Interviewer: The target is a bacterial GIY-YIG domain-containing protein: MYFLYILRSIKNGMFYIGSTNNLERRIAEHNSNRSRYTKNKGPFELSYKEEYNTNSEAKKREYYLKSLKSKKVIEKLINGPIV

The starting nanobody, numbered sequentially, is: EVQLVESGGGVVQPGGSLRLSCAASGFTISLYGLYWYRQAAGIERELIASIFSDGSTSYVDSVKGRFTISRDNSENTMYLQMNSLRAEDTGLYYCAKLQLKRATRRVRRFKVSNVWGQGTLVTVSS

Modelled complex:
Amino acid sequence: MYFLYILRSIKNGMFYIGSTNNLERRIAEHNSNRSRYTKNKGPFELSYKEEYNTNSEAKKREYYLKSLKSKKVIEKLINGPIV
Amino acid sequence: EVQLVESGGGVVQPGGSLRLSCAASGFTISLYGLYWYRQAAGIERELIASIFSDGSTSYVDSVKGRFTISRDNSENTMYLQMNSLRAEDTGLYYCAKLQLKRATRRVRRFKVSNVWGQGTLVTVSS
Repeated sequence: MYFLYILRSIKNGMFYIGSTNNLERRIAEHNSNRSRYTKNKGPFELSYKEEYNTNSEAKKREYYLKSLKSKKVIEKLINGPIV
Repeated sequence: EVQLVESGGGVVQPGGSLRLSCAASGFTISLYGLYWYRQAAGIERELIASIFSDGSTSYVDSVKGRFTISRDNSENTMYLQMNSLRAEDTGLYYCAKLQLKRATRRVRRFKVSNVWGQGTLVTVSS
């Protein structure tokens, strides 16, 4: 199982988008400053996830969401209605 | 039913210590990320400490070195040891369990919807 995830920084309120095959471990890495991309931007809380059967699908979704460069779109994803 | 019940809050002098407990029922705490939040008057809840299923921990800068999150899987209870308390630590302390709800009709999209306790009050005053 592969995941697209969105974290929110408690420090600055910004969203960080990634993908992984082990969501708990990846969140722990971000929160332990073991990720160069998010170093010194923590702590983080998980805001949203998607599940995919393949790494390629999760990566494609990650890159798509990053390409939008839109906090408002990300906020709509996180705060959208529960089905 | 999933429930979280905080306890251990009270009045303490600056420099003092308190140990908060978060008793969980309806789920096994070692399988989930668990969190401590606090809320001072007039401010939104802020995450202050996390413990993950693999036992790793994380803290905000303002409490790092003073607070220690831990858990006892046999008692299904999480703890927050608070040392060197300061007036700015005054507030309502909540534990939370990460919970996910399906966000859309499409399978596999999930919104975070944490389970919260009722909170325990910590007052640090001279």

Designer: All structures and binding changes here are computed predictions, not measurements.

Interviewer: What do the binder edits Ala103Tyr and Arg109Asp, both in CDR3, do?

Designer: The variant scores below the start, which remains the parent. Neither is placed reliably on the target, so contacts cannot explain the difference.

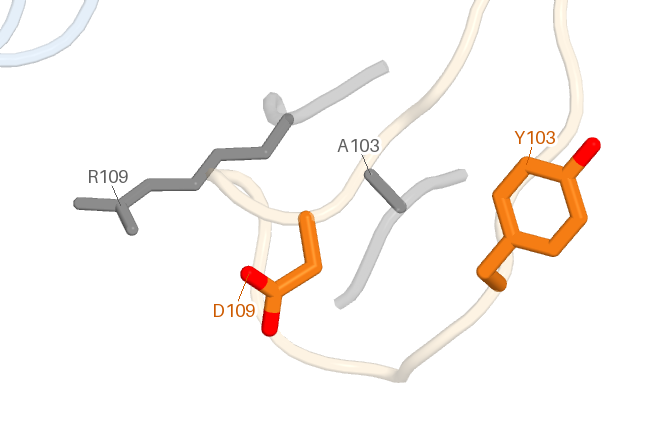
Arg109Asp and Ala103Tyr, with old side chains gray and new ones orange; target residues, otherwise blue, are too distant to draw. Dashes in these pictures mark polar contacts in a single prediction; the discussion ignores those that don't recur across predictions.

Interviewer: What about Arg102Pro and Lys111Arg in the same loop?

Designer: Predicted affinity increases, and this becomes the parent. A defined pose appears, with Arg111 hydrogen-bonding to the target backbone at Lys76, Leu77, Ile78 and Gly80, while Pro102 grazes target Ile82. Arginine's broad tip suits backbone carbonyls and proline may stiffen the loop, so either could contribute.

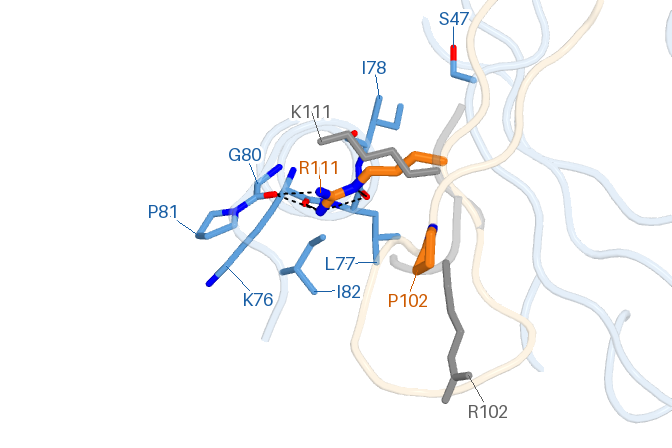
Lys111Arg and Arg102Pro near target Lys76, Leu77, Ile78, Gly80 and Ile82.

Interviewer: And Gly33Arg in CDR1 with Val112Trp in CDR3?

Designer: That scores far below the parent. Gly33's backbone bonds to target Glu24, and Val112 pairs with the target strand at Ser47, between Leu46 and Tyr48. With larger residues the pose becomes uncertain, perhaps through crowding.

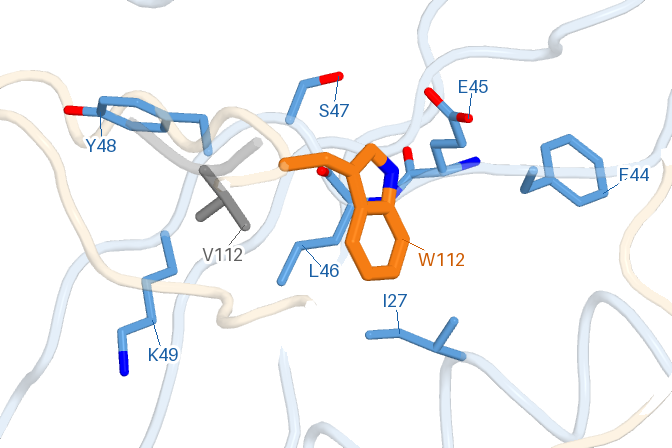
Val112Trp overlaid on the parent's pose, near target Leu46, Ser47 and Tyr48.

Interviewer: How do Tyr32Pro in CDR1 and Arg111Asn fare?

Designer: Predicted affinity decreases sharply, leaving no dependable pose. Tyr32 only brushes target Glu24, though proline could distort its loop. Asparagine is probably too short to reproduce Arg111's hydrogen bonds.

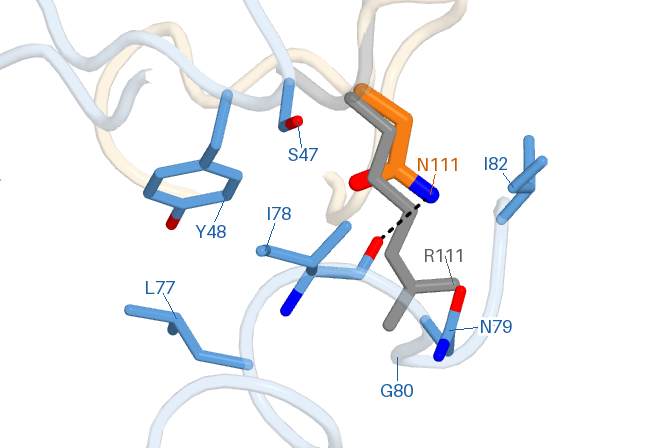
Arg111Asn near target Leu77, Ile78, Asn79 and Gly80.

Interviewer: This round combines Phe52Lys and Ser53Tyr in CDR2 with Thr104Tyr and Val112Ile in CDR3. What happens?

Designer: It scores far below the parent and cannot be placed reliably. In the parent, Phe52 rests against the target helix at Glu24 and Ala28, Ser53 hydrogen-bonds to Glu24, Thr104 skims the target's tail, and Val112 lies along its strand. The cause could lie at any of these sites.

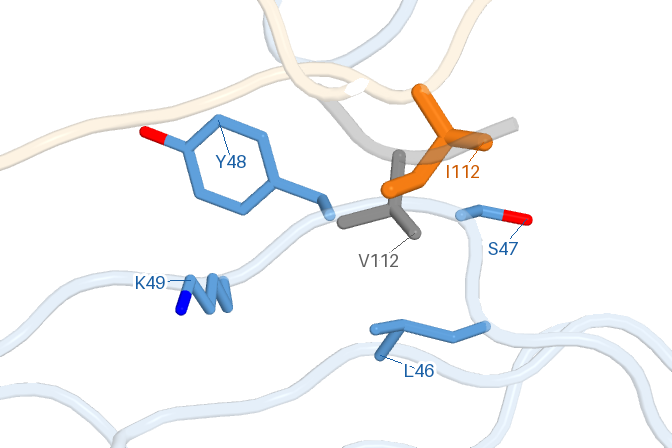
Val112Ile beside target Leu46 through Lys49.

Interviewer: What of Arg109Lys with Arg111Leu?

Designer: There is a large decrease in predicted affinity, and the pose is unresolved. Lysine could in principle keep Arg109's salt bridge to target Glu50, whereas leucine's side chain cannot hydrogen-bond. That makes losing Arg111 the likelier cause.

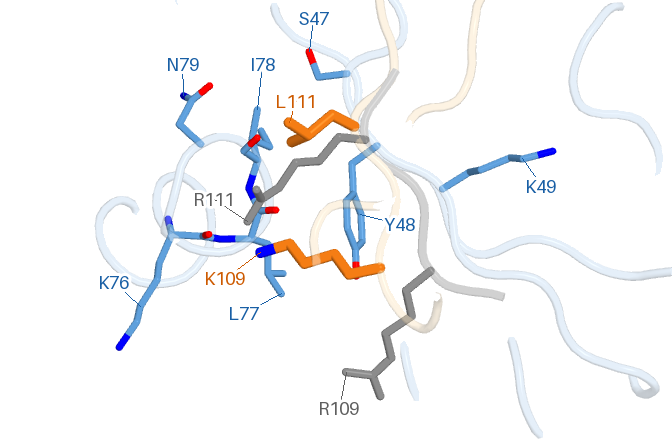
Arg111Leu and Arg109Lys overlaid on the parent's pose, near target Tyr48, Lys49 and Ile78.

Interviewer: And Phe110Asp with Arg111Thr?

Designer: The pair scores far below the parent, with no settled placement. Phe110 lies against target Lys49 and Glu51. Aspartate removes that aromatic surface and may repel Glu51, while threonine lacks arginine's reach.

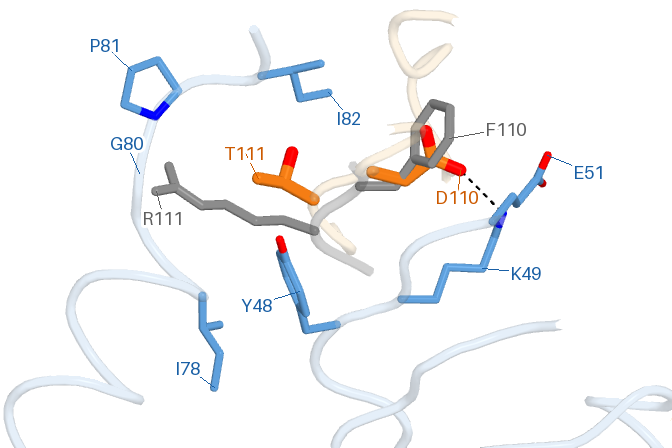
Arg111Thr and Phe110Asp near target Lys49, Glu51, Ile78 and Gly80.

Interviewer: What follows from Asp54Trp in CDR2 and Phe110Gln?

Designer: Predicted affinity decreases steeply, and the pose becomes uncertain. The edits remove both Asp54's salt bridge to target Arg25 and the ring at binder position 110. Either loss might matter.

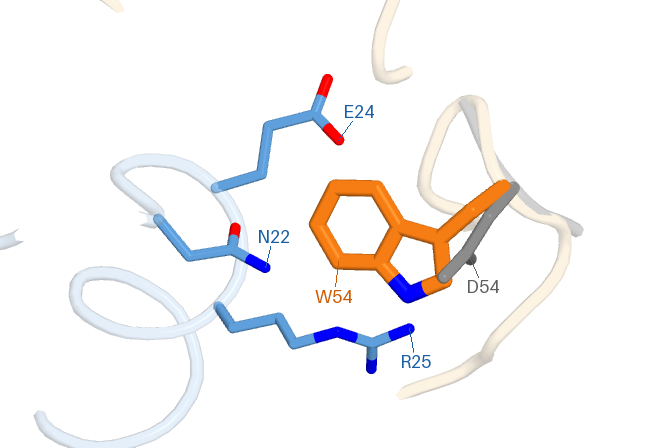
Asp54Trp overlaid on the parent's pose, near target Asn22, Glu24 and Arg25.

Interviewer: How about Ala103Val and Arg108Gln in CDR3?

Designer: They score about level with the parent and are not kept. Position 103 trades contact with target Tyr48 for a backbone bond to target Val83, which binder Arg105 loses. Gln108 gives up arginine's bond to target Asn53 but keeps the backbone pairing with Glu51, which may matter more.

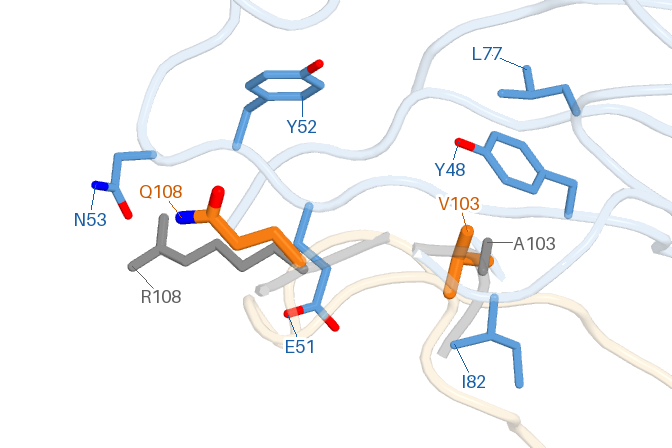
Arg108Gln and Ala103Val near target Tyr48, Glu51 and Asn53.

Interviewer: And Leu100Tyr with Phe110Tyr, also in CDR3?

Designer: This scores above the parent, and both edits carry forward. Tyr100 keeps leucine's contact with target Lys49 and also reaches Leu46, while Tyr110 preserves phenylalanine's contacts. Binder framework Tyr37 now leans on target Glu45. Broader coverage of the strand plausibly helps.

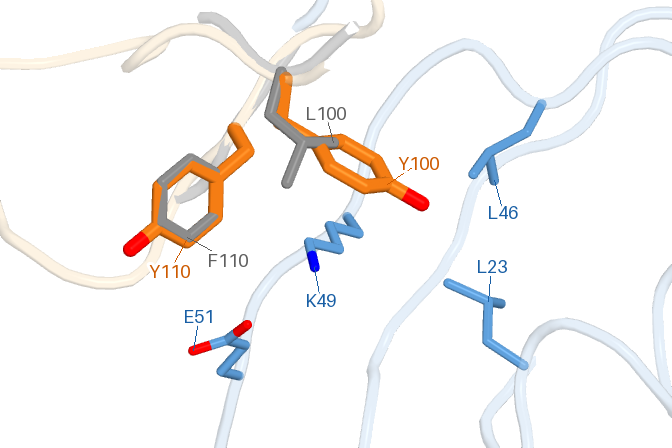
Phe110Tyr and Leu100Tyr near target Leu46, Lys49 and Glu51.

Interviewer: What do Tyr32His, Tyr110Trp, Arg111Tyr and Val112Met do together?

Designer: Predicted affinity decreases greatly, and no reliable pose remains. Binder residues 110 and 112 pair with the target backbone at Lys49 and Ser47, flanking Arg111. Reshaping that whole stretch may spoil its fit.

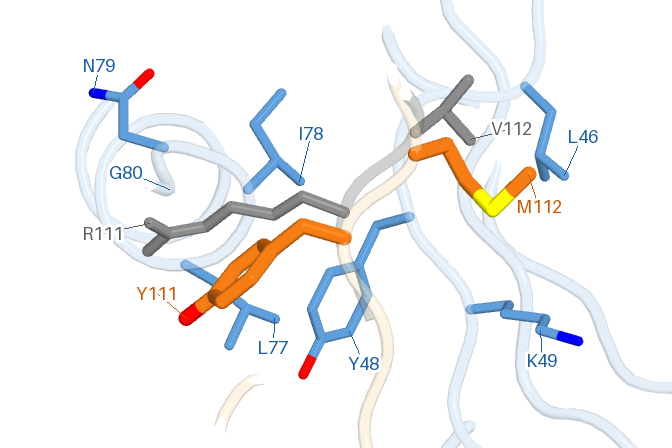
Arg111Tyr and Val112Met near target Leu46, Tyr48, Ile78 and Asn79.

Interviewer: And Tyr100Thr with Tyr110Met?

Designer: The variant scores far below the parent, and its placement is uncertain. Both rings against target Lys49 are gone, suggesting that aromatic surface suits the lysine's long hydrocarbon stem.

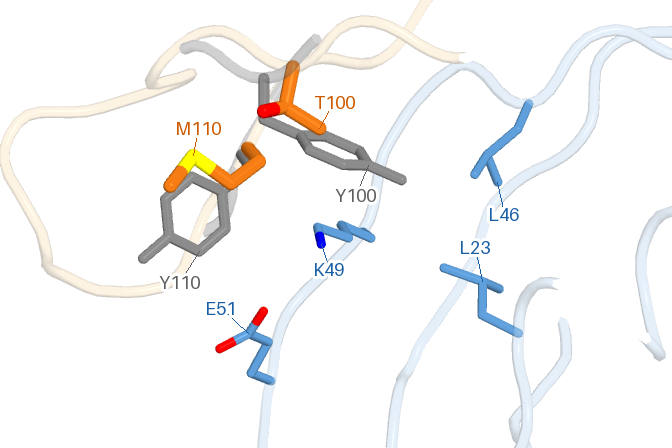
Tyr110Met and Tyr100Thr near target Leu46, Lys49 and Glu51.

Interviewer: What about Gly33Pro in CDR1 and Ser58Thr in CDR2?

Designer: Predicted affinity increases, giving a new parent. Pro33 rests against target Glu24 in place of glycine's backbone hydrogen bond. Thr58 fits against target Ala28 and Asn31, which serine only grazes, and binder Phe52 gains contact with target Ile27. Together the edits seem to seat the binder more snugly on the helix.

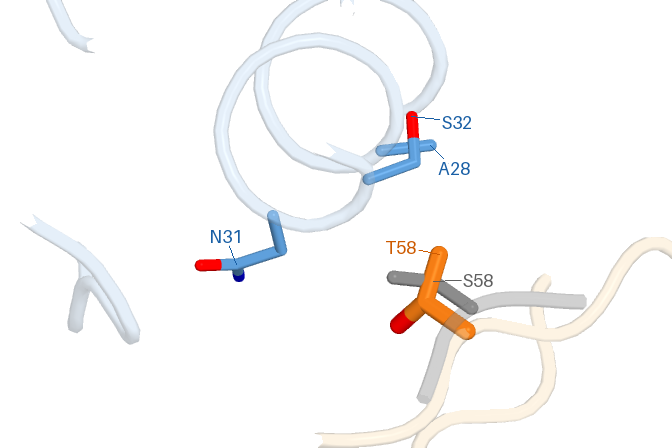
Ser58Thr beside target Ala28, Asn31 and Ser32.

Interviewer: This round brings Tyr32Asn, Phe52Tyr, Ala103Leu and Thr104Arg. How does it fare?

Designer: It scores above the parent, and all four are kept. Position 103 moves from target Tyr48 to Gly80, and position 104 from target Val83 to a backbone bond with Pro81. Binder Pro102 takes over Arg105's backbone bond to Val83, and binder Lys101 meets target Ile82.

This rearranged grip on the tail may outweigh the losses: Arg111 gives up target Lys76, and Tyr52 keeps target Ala28 but loses Glu24 and Ile27. Position 32 has no stable contact before or after. No single edit can take the credit.

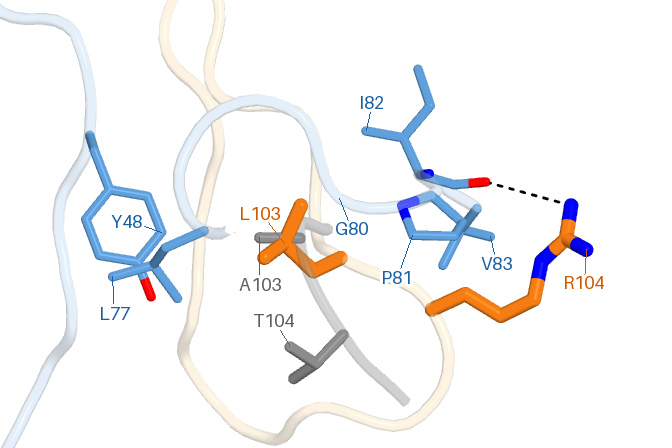
Ala103Leu and Thr104Arg near target Tyr48 and Gly80 through Val83.

Interviewer: And Ser53Thr with Lys101Ile?

Designer: Predicted affinity decreases. Thr53 keeps the hydrogen bonds to target Glu24 and adds packing, and Ile101 still touches target Ile82. However, binder residues 102 to 104 lose their backbone bonds to the tail and their contact with target Gly80, so the cost may be indirect.

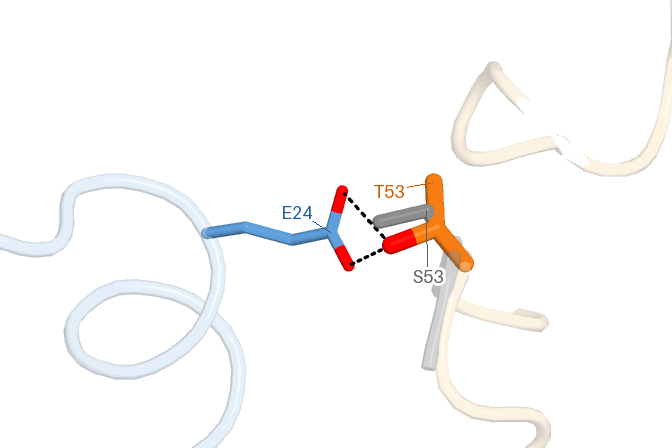
Ser53Thr beside target Glu24.

Interviewer: What happens with Arg104Leu and Tyr110Ala?

Designer: They score below the parent. Leu104 touches target Val83 instead of bonding to Pro81. Ala110 still pairs with target Lys49 but no longer reaches Glu51, and binder Arg111 loses target Ile82. The pose survives without the ring, though thinner contact may explain the drop.

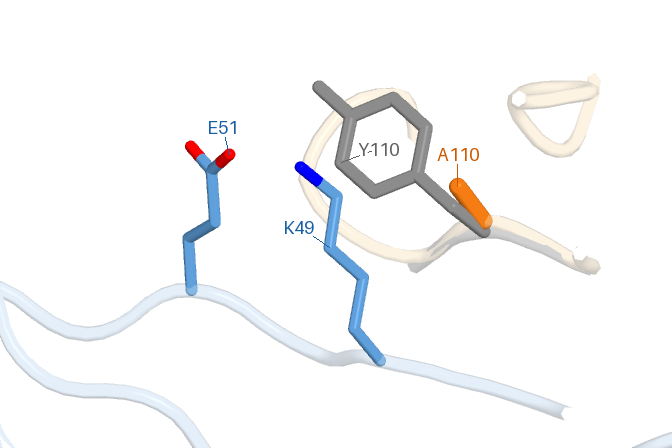
Tyr110Ala beside target Lys49 and Glu51.

Interviewer: How about Leu98Lys, Lys101Arg, Arg111Tyr and Asn114Gln, all in CDR3?

Designer: Predicted affinity decreases sharply, and the pose is no longer defined. In the parent, Leu98 and Asn114 only brush target Leu46 and Glu45, and Lys101 meets target Ile82. Losing Arg111's bonds to the target backbone at Ile78 through Gly80 is a plausible cause, though not an isolated one.

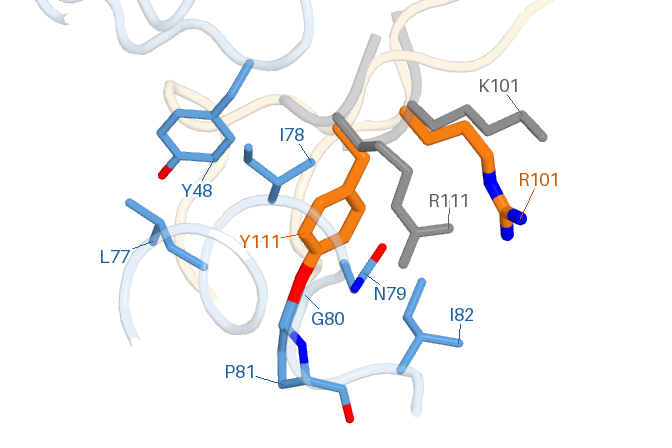
Arg111Tyr and Lys101Arg near target Ile78, Asn79, Gly80 and Ile82.

Interviewer: Which design comes out best?

Designer: The one carrying Tyr32Asn, Gly33Pro, Phe52Tyr, Ser58Thr, Leu100Tyr, Arg102Pro, Ala103Leu, Thr104Arg, Phe110Tyr and Lys111Arg. It scores far above the start, with a confidently predicted interface: EVQLVESGGGVVQPGGSLRLSCAASGFTISLNPLYWYRQAAGIERELIASIYSDGSTTYVDSVKGRFTISRDNSENTMYLQMNSLRAEDTGLYYCAKLQYKPLRRRVRRYRVSNVWGQGTLVTVSS

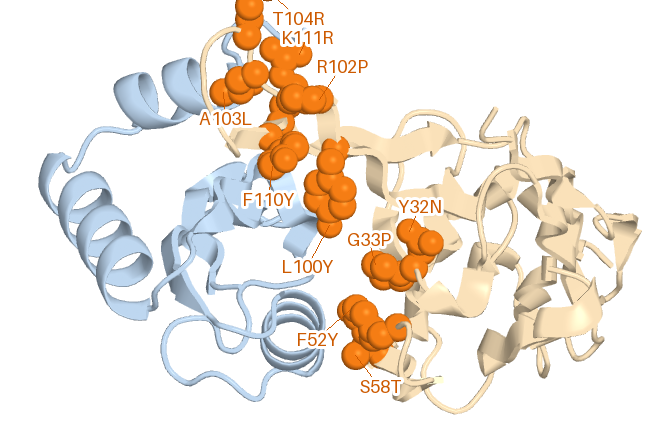
The final complex, with the target pale blue, the binder pale orange and side chains that differ from the start as orange spheres.

Interviewer: What does this target want from a binder?

Designer: The predictions favor a CDR3 whose backbone at 108, 110 and 112 pairs with target Glu51, Lys49 and Ser47. They prefer tyrosines at 100 and 110 around target Lys49, a compact valine at 112, and arginines at 109 for target Glu50 and at 111 for the target backbone near Gly80. Binder Pro102, Leu103 and Arg104 hold the target's tail. Against its helix, modest side chains such as binder Pro33, Ser53 and Thr58 are favored, alongside a ring at 52.

The predictions argue against replacing Arg111, enlarging Val112, stripping the rings at 100 and 110, or loosening the backbone bonds to the tail. Because every round combines edits, each preference at a single position remains an inference.